Helices and loops meet at this site on a GUN4 domain-containing protein from Microcystis, mixing greasy side chains with acids, bases and exposed backbone. A binder has to cover the oily parts while accommodating the polar groups between them. Here a helical minibinder is altered one replacement at a time, each step being compared with the template, the best design so far. All structures are computed, and all binding outcomes are predictions drawn from those models.

The target: MTEETVLRSEKGINYTRLRDLLKACKWSEANGETINIFIRVCKTVDITEEDIDDFPCTDLLTIDRLWVRYSQGYFGFSTQMKMLQEIENREEFGNQVGWRMNDQWINSSKLRPDESAPIGHFPSIEIGVFMGDISDGKDWVSFSIQGSAMKIFSRIRACGLSKLLDIW

The starting binder: MNKEETNKFIFEVFQLSDEILRDIRMSIAKGKAVPQFKKILREFTDIYLEFLDGKDKGDVEKMKEMHEKLLELQKRLKELMAANA

A model of the two together, with the target as the first chain:
């Protein structure tokens, strides 16, 4: 199988734009396309943890394989999962993938530009709806990139994809 | 529209959509008129999904129609925000 590998979707998603952006090394635009794919699959801009618990396993596999293939392993959910397993500390993992700055977790407005994105930086997705940087002091009402990633990693494991993606 | 013009248009709609969504989420977090802001959020979601469908199909007329609906929604959003400032 070559670059003509069939891009599969349980939801009829057309992955050609994501593939083309990744082929062109347009990582930030590919991240935006990935977010829009999540919105289309979940049929909401208000993606919840429950929506991720039901995210189609075929589509997760397709998305991760595209990111890994065209970044030569530099990016992808499975790349991030391997790094987390080796580092074993969430703050240090966040520092290495560029999701922390000045000992604080970033939001999507602080994502690094393509030229300076460290290994594992993308995909970076904020799941959740309500509490960007303005909360009434209730941390549980805002979603973060790392919190969303933990939920996506959990879904990848629940899909039984660990062996196929070479993550433990 | 040529390919470059279409890509610029799509980017502009994404920027508008980000602004609308941010304003809706901030308004809900403030706790005033939450049902009305949630109604606007549902309308936004439907319009945005149709825009994304039009984008995937290269349907420029659908994309333009959805853009107009986003602009009208933003106007209604700003009026509701002002009424509950």
């Amino acid at each position: 199988m070559t670059e003509e590998t069939v891009l599969r979707s349980e939801k009829g998603i057309n992955y050609t734009r994501l593939r083309d952006l990744l082929k062109a090394c347009k990582w930030s635009e590919a991240n935006g396309e990935t977010i829009n794919i999540f919105i289309r699959v979940c049929k909401t801009v208000d993606i919840t943890e429950e929506d991720i618990d039901d995210f189609p396993c075929t589509d997760l596999l397709t998305i991760d394989r595209l990111w890994v293939r065209y970044s030569q392993g530099y990016f992808g959910f499975s790349t991030q999962m391997k790094m987390l397993q080796e580092i074993e500390n969430r703050e240090e993992f966040g520092n290495q993938v560029g999701w922390r700055m000045n000992d604080q977790w970033i939001n999507s407005s602080k994502l690094r530009p393509d030229e300076s994105a460290p290994i594992g930086h993308f995909p970076s997705i904020e799941i959740g709806v309500f509490m960007g940087d303005i909360s009434d002091g209730k941390d549980w009402v805002s979603f973060s990139i790392q919190g969303s990633a933990m939920k996506i990693f959990s879904r990848i494991r629940a899909c039984g994809l660990s062996k196929l993606l070479d993550i433990w | 529209m040529n390919k470059e013009e279409t890509n610029k248009f799509i980017f502009e709609v994404f920027q508008l959509s980000d602004e609308i969504l941010r304003d809706i989420r901030m308004s809900i977090a403030k706790g005033k008129a939450v049902p009305q802001f949630k109604k606007i959020l549902r309308e936004f979601t439907d319009i945005y999904l149709e825009f994304l469908d039009g984008k995937d199909k290269g349907d420029v007329e659908k994309m333009k129609e959805m853009h107009e609906k986003l602009l009208e929604l933003q106007k209604r959003l700003k009026e509701l925000m002002a009424a509950n400032a």

Scoring R25E, in the binder's first helix, suggests much poorer binding. The arginine hydrogen-bonds to the backbone of target V45 and rests against F130, whereas glutamate only grazes V129. It cannot donate that hydrogen bond, and its negative charge may be unwelcome near target D46.

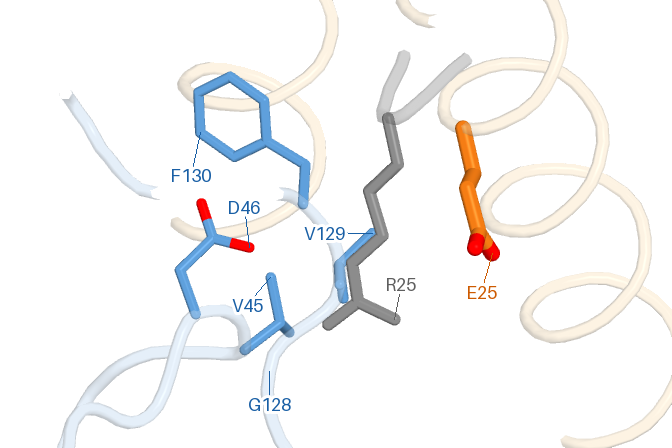
R25E near target V45, D46 and F130, with the old side chain gray, the new one orange and target residues blue. Throughout, dashed lines are the polar contacts of just the one model drawn; the text counts only contacts that most of the models share.

L49V, in the second helix, appears to impair binding. Leucine lies against target I39 and K43, but valine keeps only K43, probably because it is too short to span both.

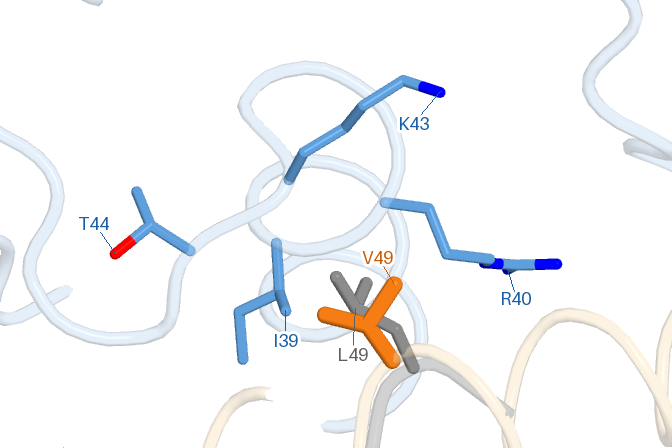
L49V beside target I39 and K43.

With D56N, the binder is predicted to bind far more weakly than the template. This second-helix aspartate forms a salt bridge with target R40, although it also sits near the like-charged E33. Asparagine is similar in shape but neutral, so the charge likely matters. The variant has no reliable pose from which to read new contacts.

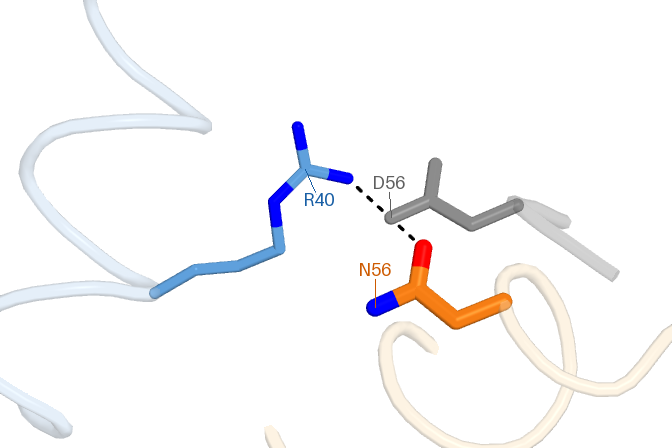
D56N beside target R40.

In the Y48F variant, modelled recognition of the target is much poorer. The tyrosine, on the second helix, hydrogen-bonds to target N36 and leans on I39. Phenylalanine lacks only the hydroxyl, which points to that bond as important, though the variant's placement is too uncertain to confirm this.

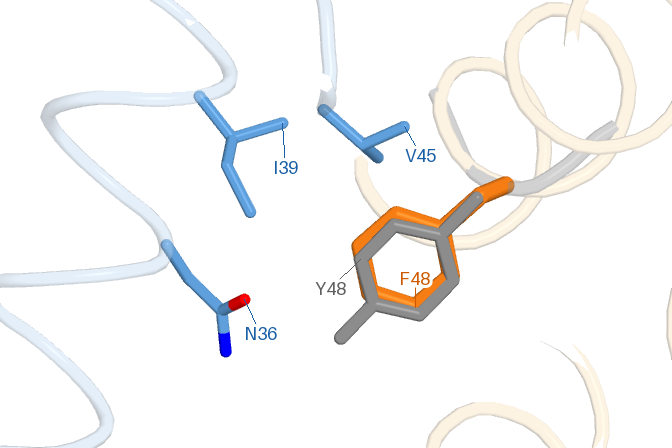
Y48F laid onto the earlier pose, with target N36, I39 and V45.

What L41P does is sharply reduce predicted binding. The leucine only brushes target V45 and D46, and no trustworthy pose emerges with proline. A plausible cause is damage to the second helix, since proline lacks the backbone NH that helical hydrogen bonding needs.

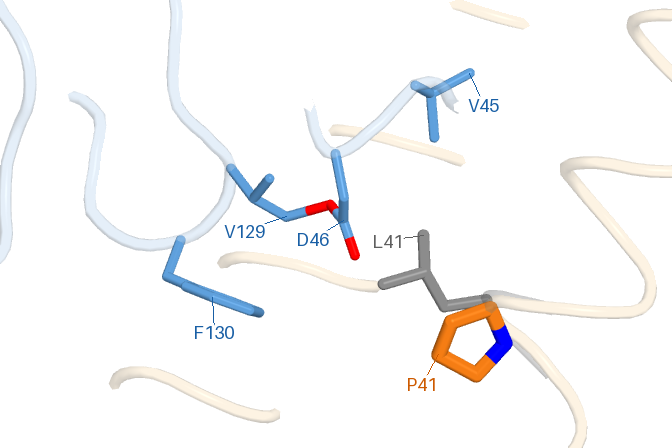
L41P laid onto the earlier pose, near target V45 and D46.

For F44L, the affinity forecast is a large improvement over the template. Both side chains sit against target V45, but the smaller leucine may let the second helix settle differently, and the pose shifts. Binder T45 gains a hydrogen bond to the V45 backbone, while binder R25 gives up its own and pairs with target D46. Binder L21 reaches target F143, and the binder's L49 and K55 lose target K43 and E33, respectively. F44L is carried forward into the template.

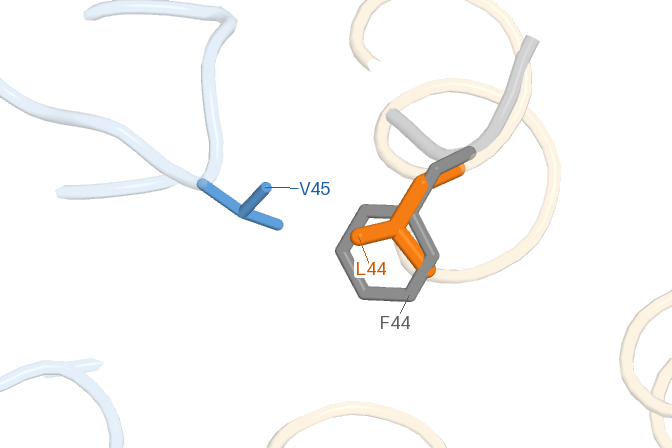
F44L beside target V45, with the old binder laid onto the new pose.

Scoring L52M suggests poorer binding. This second-helix leucine nestles against target N36 and R40, while the more flexible methionine scarcely reaches N36. The pose moves, and despite new first-helix contacts with target F130 and D46, binder Y48 loses its hold on N36. Leucine's branched shape may help keep that tyrosine in position.

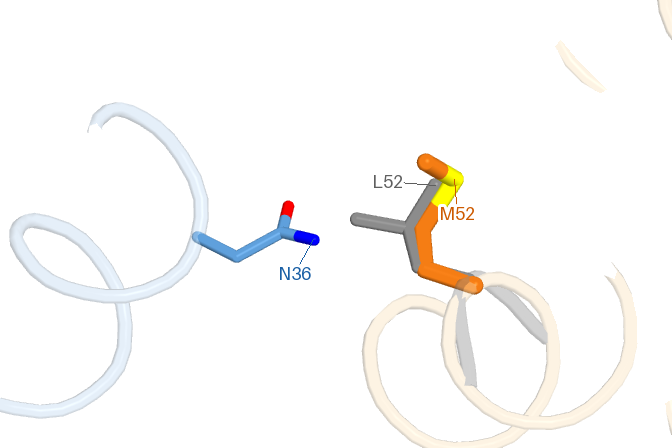
L52M near target N36, with the old binder laid onto the new pose.

R22K appears to have little effect on binding. Neither side chain makes a lasting target contact from this first-helix position in the current pose, and the positive charge is preserved. The template keeps arginine.

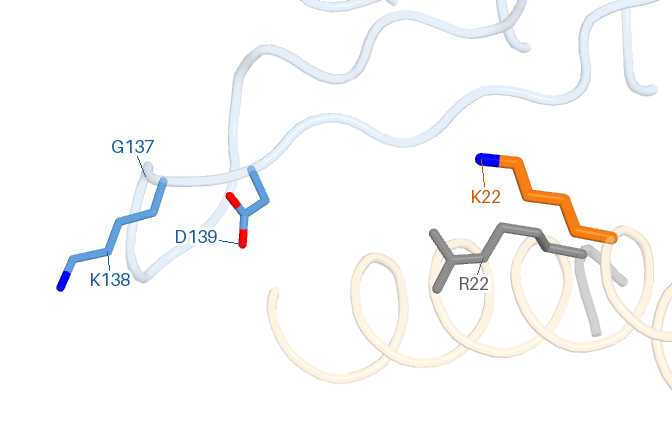
R22K with target G137, K138 and D139.

The D53Y binder is expected to bind much more weakly than the template. Aspartate, on the second helix, just skims target R40, whereas tyrosine lies against target R17. The pose shifts, and the binder loses the packing of Y48 on target N36, that of L52 on R40, and the salt bridge from D56 to R40. The ring seems to gain its contact at the expense of better ones.

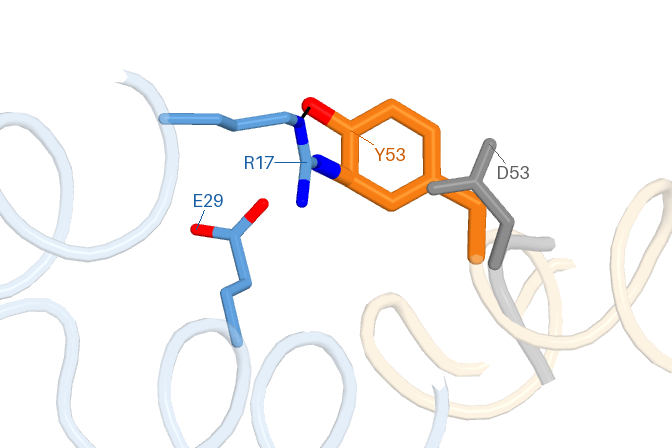
D53Y near target R17 and E29, with the old binder laid onto the new pose.

With L41F, computed recognition of the target is far poorer. Leucine by now rests on target D46, and so does phenylalanine. In the shifted pose, binder L49 regains target K43, but binder L21 and Y48 both leave target F143. A broad, rigid ring may be hard to fit here.

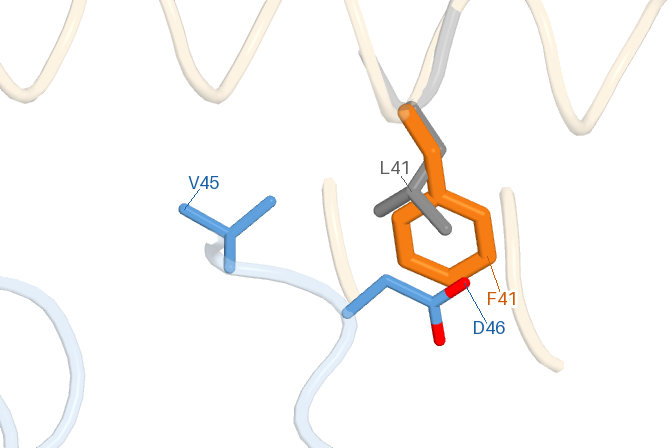
L41F beside target V45 and D46, with the old binder laid onto the new pose.

D56P cuts predicted binding heavily. Proline makes no steady contact, so the salt bridge to target R40 disappears, and binder Y48 stops packing on target N36 as the pose moves. As with asparagine, the missing charge is a likely cause, perhaps compounded by helix strain.

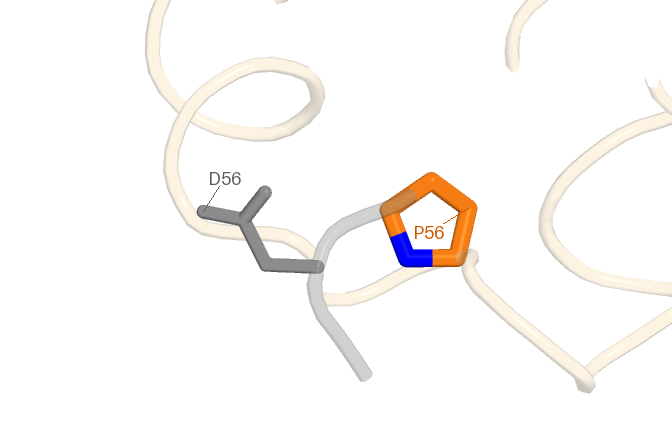
D56P, with the old binder laid onto the new pose and no target residue close enough to draw.

For K55V, predicted affinity rises far above the template's. This second-helix lysine sits near target R17, positive against positive, and has had no E33 partner since F44L. Valine only lightly touches R17 and R40, so the benefit probably comes from removing repulsion. The pose shifts, taking binder L49 off target R40 and engaging the start of the first helix. There, binder K3 forms a salt bridge with target D20, and binder N7 hydrogen-bonds to target R17 and lies against target L21. K55V joins F44L in the template.

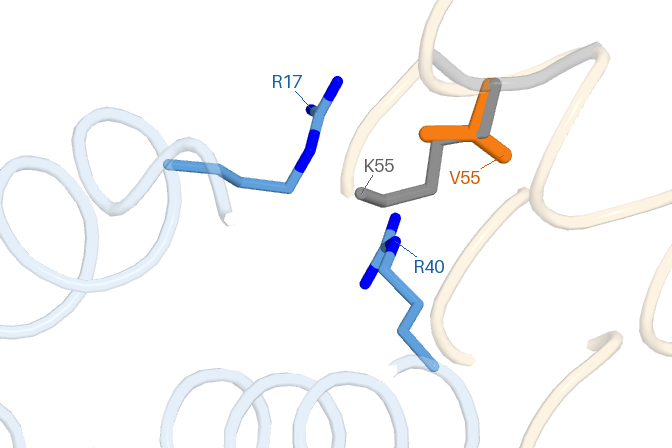
K55V near target R17 and R40, with the old binder laid onto the new pose.

Scoring D56P on this updated template suggests much poorer binding. Proline again offers nothing in place of the salt bridge to target R40, and the binder adopts a different pose. The new first-helix contacts apparently cannot make up for it.

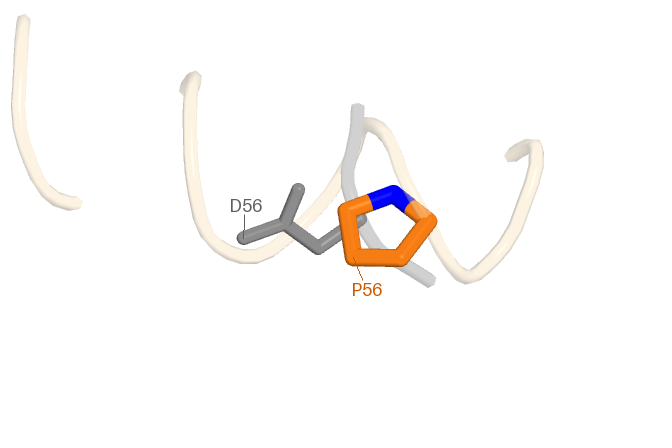
D56P on the updated template, with the old binder laid onto the new pose and no target residue near enough to show.

L21G, in the binder's first helix, appears to leave binding about the same. Leucine's contact with target V45 goes, and glycine makes no stable one of its own. A new salt bridge between binder R22 and target E126 may compensate, or the lost contact may be minor. The template keeps leucine.

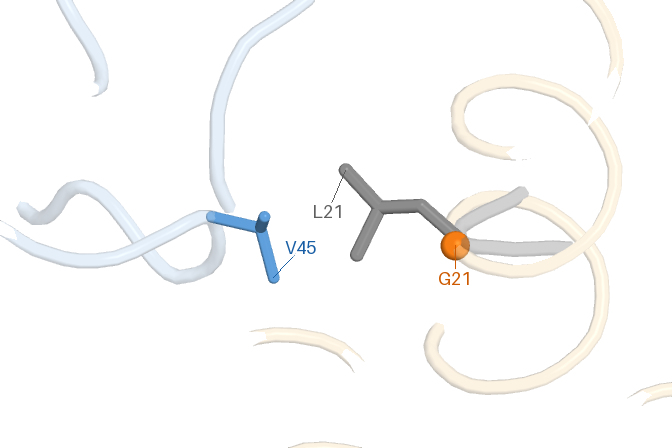
L21G beside target V45.

With L41K, the binder is predicted to bind about as strongly as the template. Lysine preserves the packing on target D46 and adds a salt bridge to it, which may be offset by the cost of shedding water. Its flexible chain seems to fit where proline and phenylalanine, on earlier templates, do not. It is not carried forward.

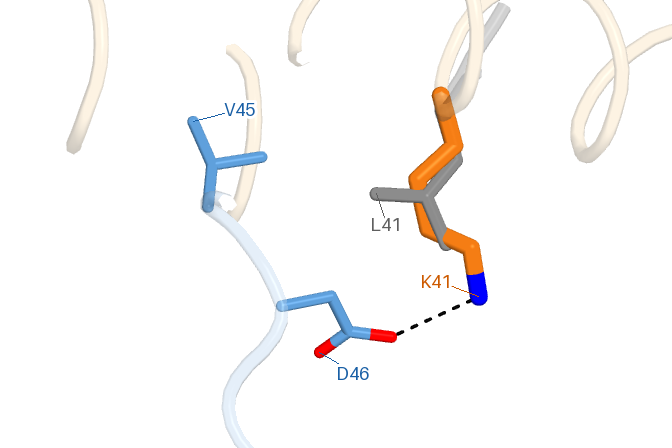
L41K beside target V45 and D46.

In the R25G variant, modelled recognition is essentially intact. Arginine here pairs with target D46, hydrogen-bonds to the E126 backbone and rests on I127. Glycine only grazes target V129, which binder L21 now packs against. The contacts do not explain why so much loss is tolerated. The trouble with R25E may be the added acid, though the templates differ. Arginine stays.

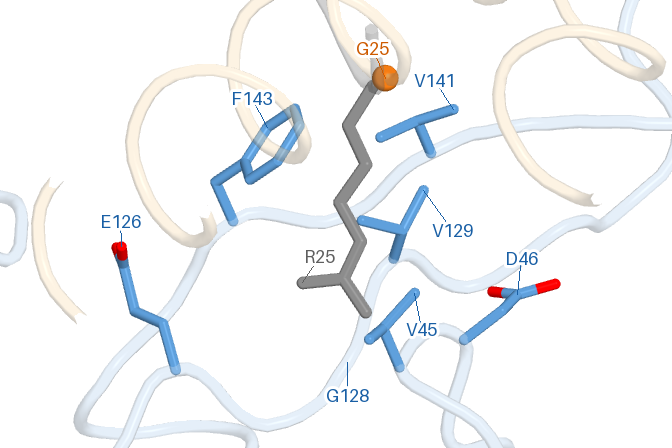
R25G with target D46, E126 and V129.

What D56E does is leave predicted binding roughly as it was. Glutamate keeps the salt bridge to target R40 despite its extra length. Set beside asparagine and proline, this suggests that charge matters more than exact reach. The template retains aspartate.

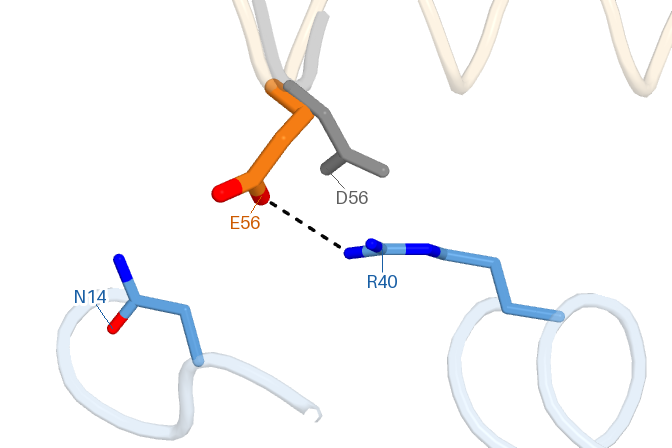
D56E with target N14 and R40.

The best design overall carries F44L and K55V. It is predicted to bind far better than the starting binder, with a confidently modelled interface.

Its sequence: MNKEETNKFIFEVFQLSDEILRDIRMSIAKGKAVPQFKKILRELTDIYLEFLDGVDKGDVEKMKEMHEKLLELQKRLKELMAANA

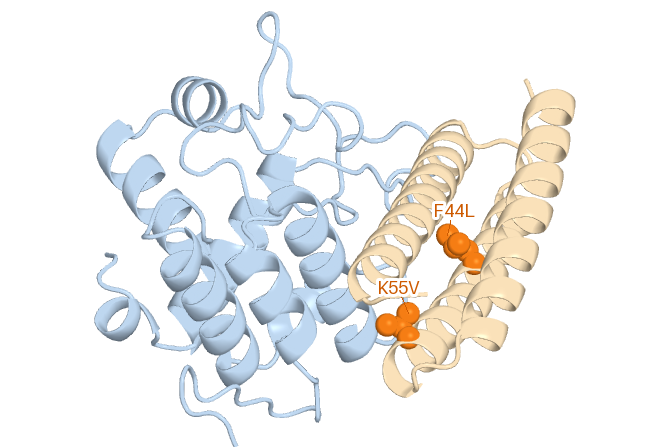
The final complex, with the target pale blue, the binder pale orange and side chains that differ from the start as orange spheres.

The predictions favor a binder anchored by its second helix. That means an acid at 56 for target R40, tyrosine at 48 for N36 and I39, and leucines at 49 and 52 along the surface running from target N36 to K43. They prefer leucine to phenylalanine at 44, against target V45, whose backbone hydrogen-bonds to binder T45. At 55, near target R17, they prefer neutral valine to lysine.

On the first helix, the final model has binder K3 and N7 meeting target D20 and R17. Binder I10, F11 and F14 cover target R17, S28, E29, G32 and I35, and binder D18 and R22 hydrogen-bond to target S108, though none of these contacts is tested directly. Binder positions 21 and 25 each tolerate glycine in this design, and 41 accepts lysine. The predictions argue against an acid at 25, proline at 41 or 56, aromatic bulk at 41 or 53, and losing either the hydroxyl at 48 or the negative charge at 56.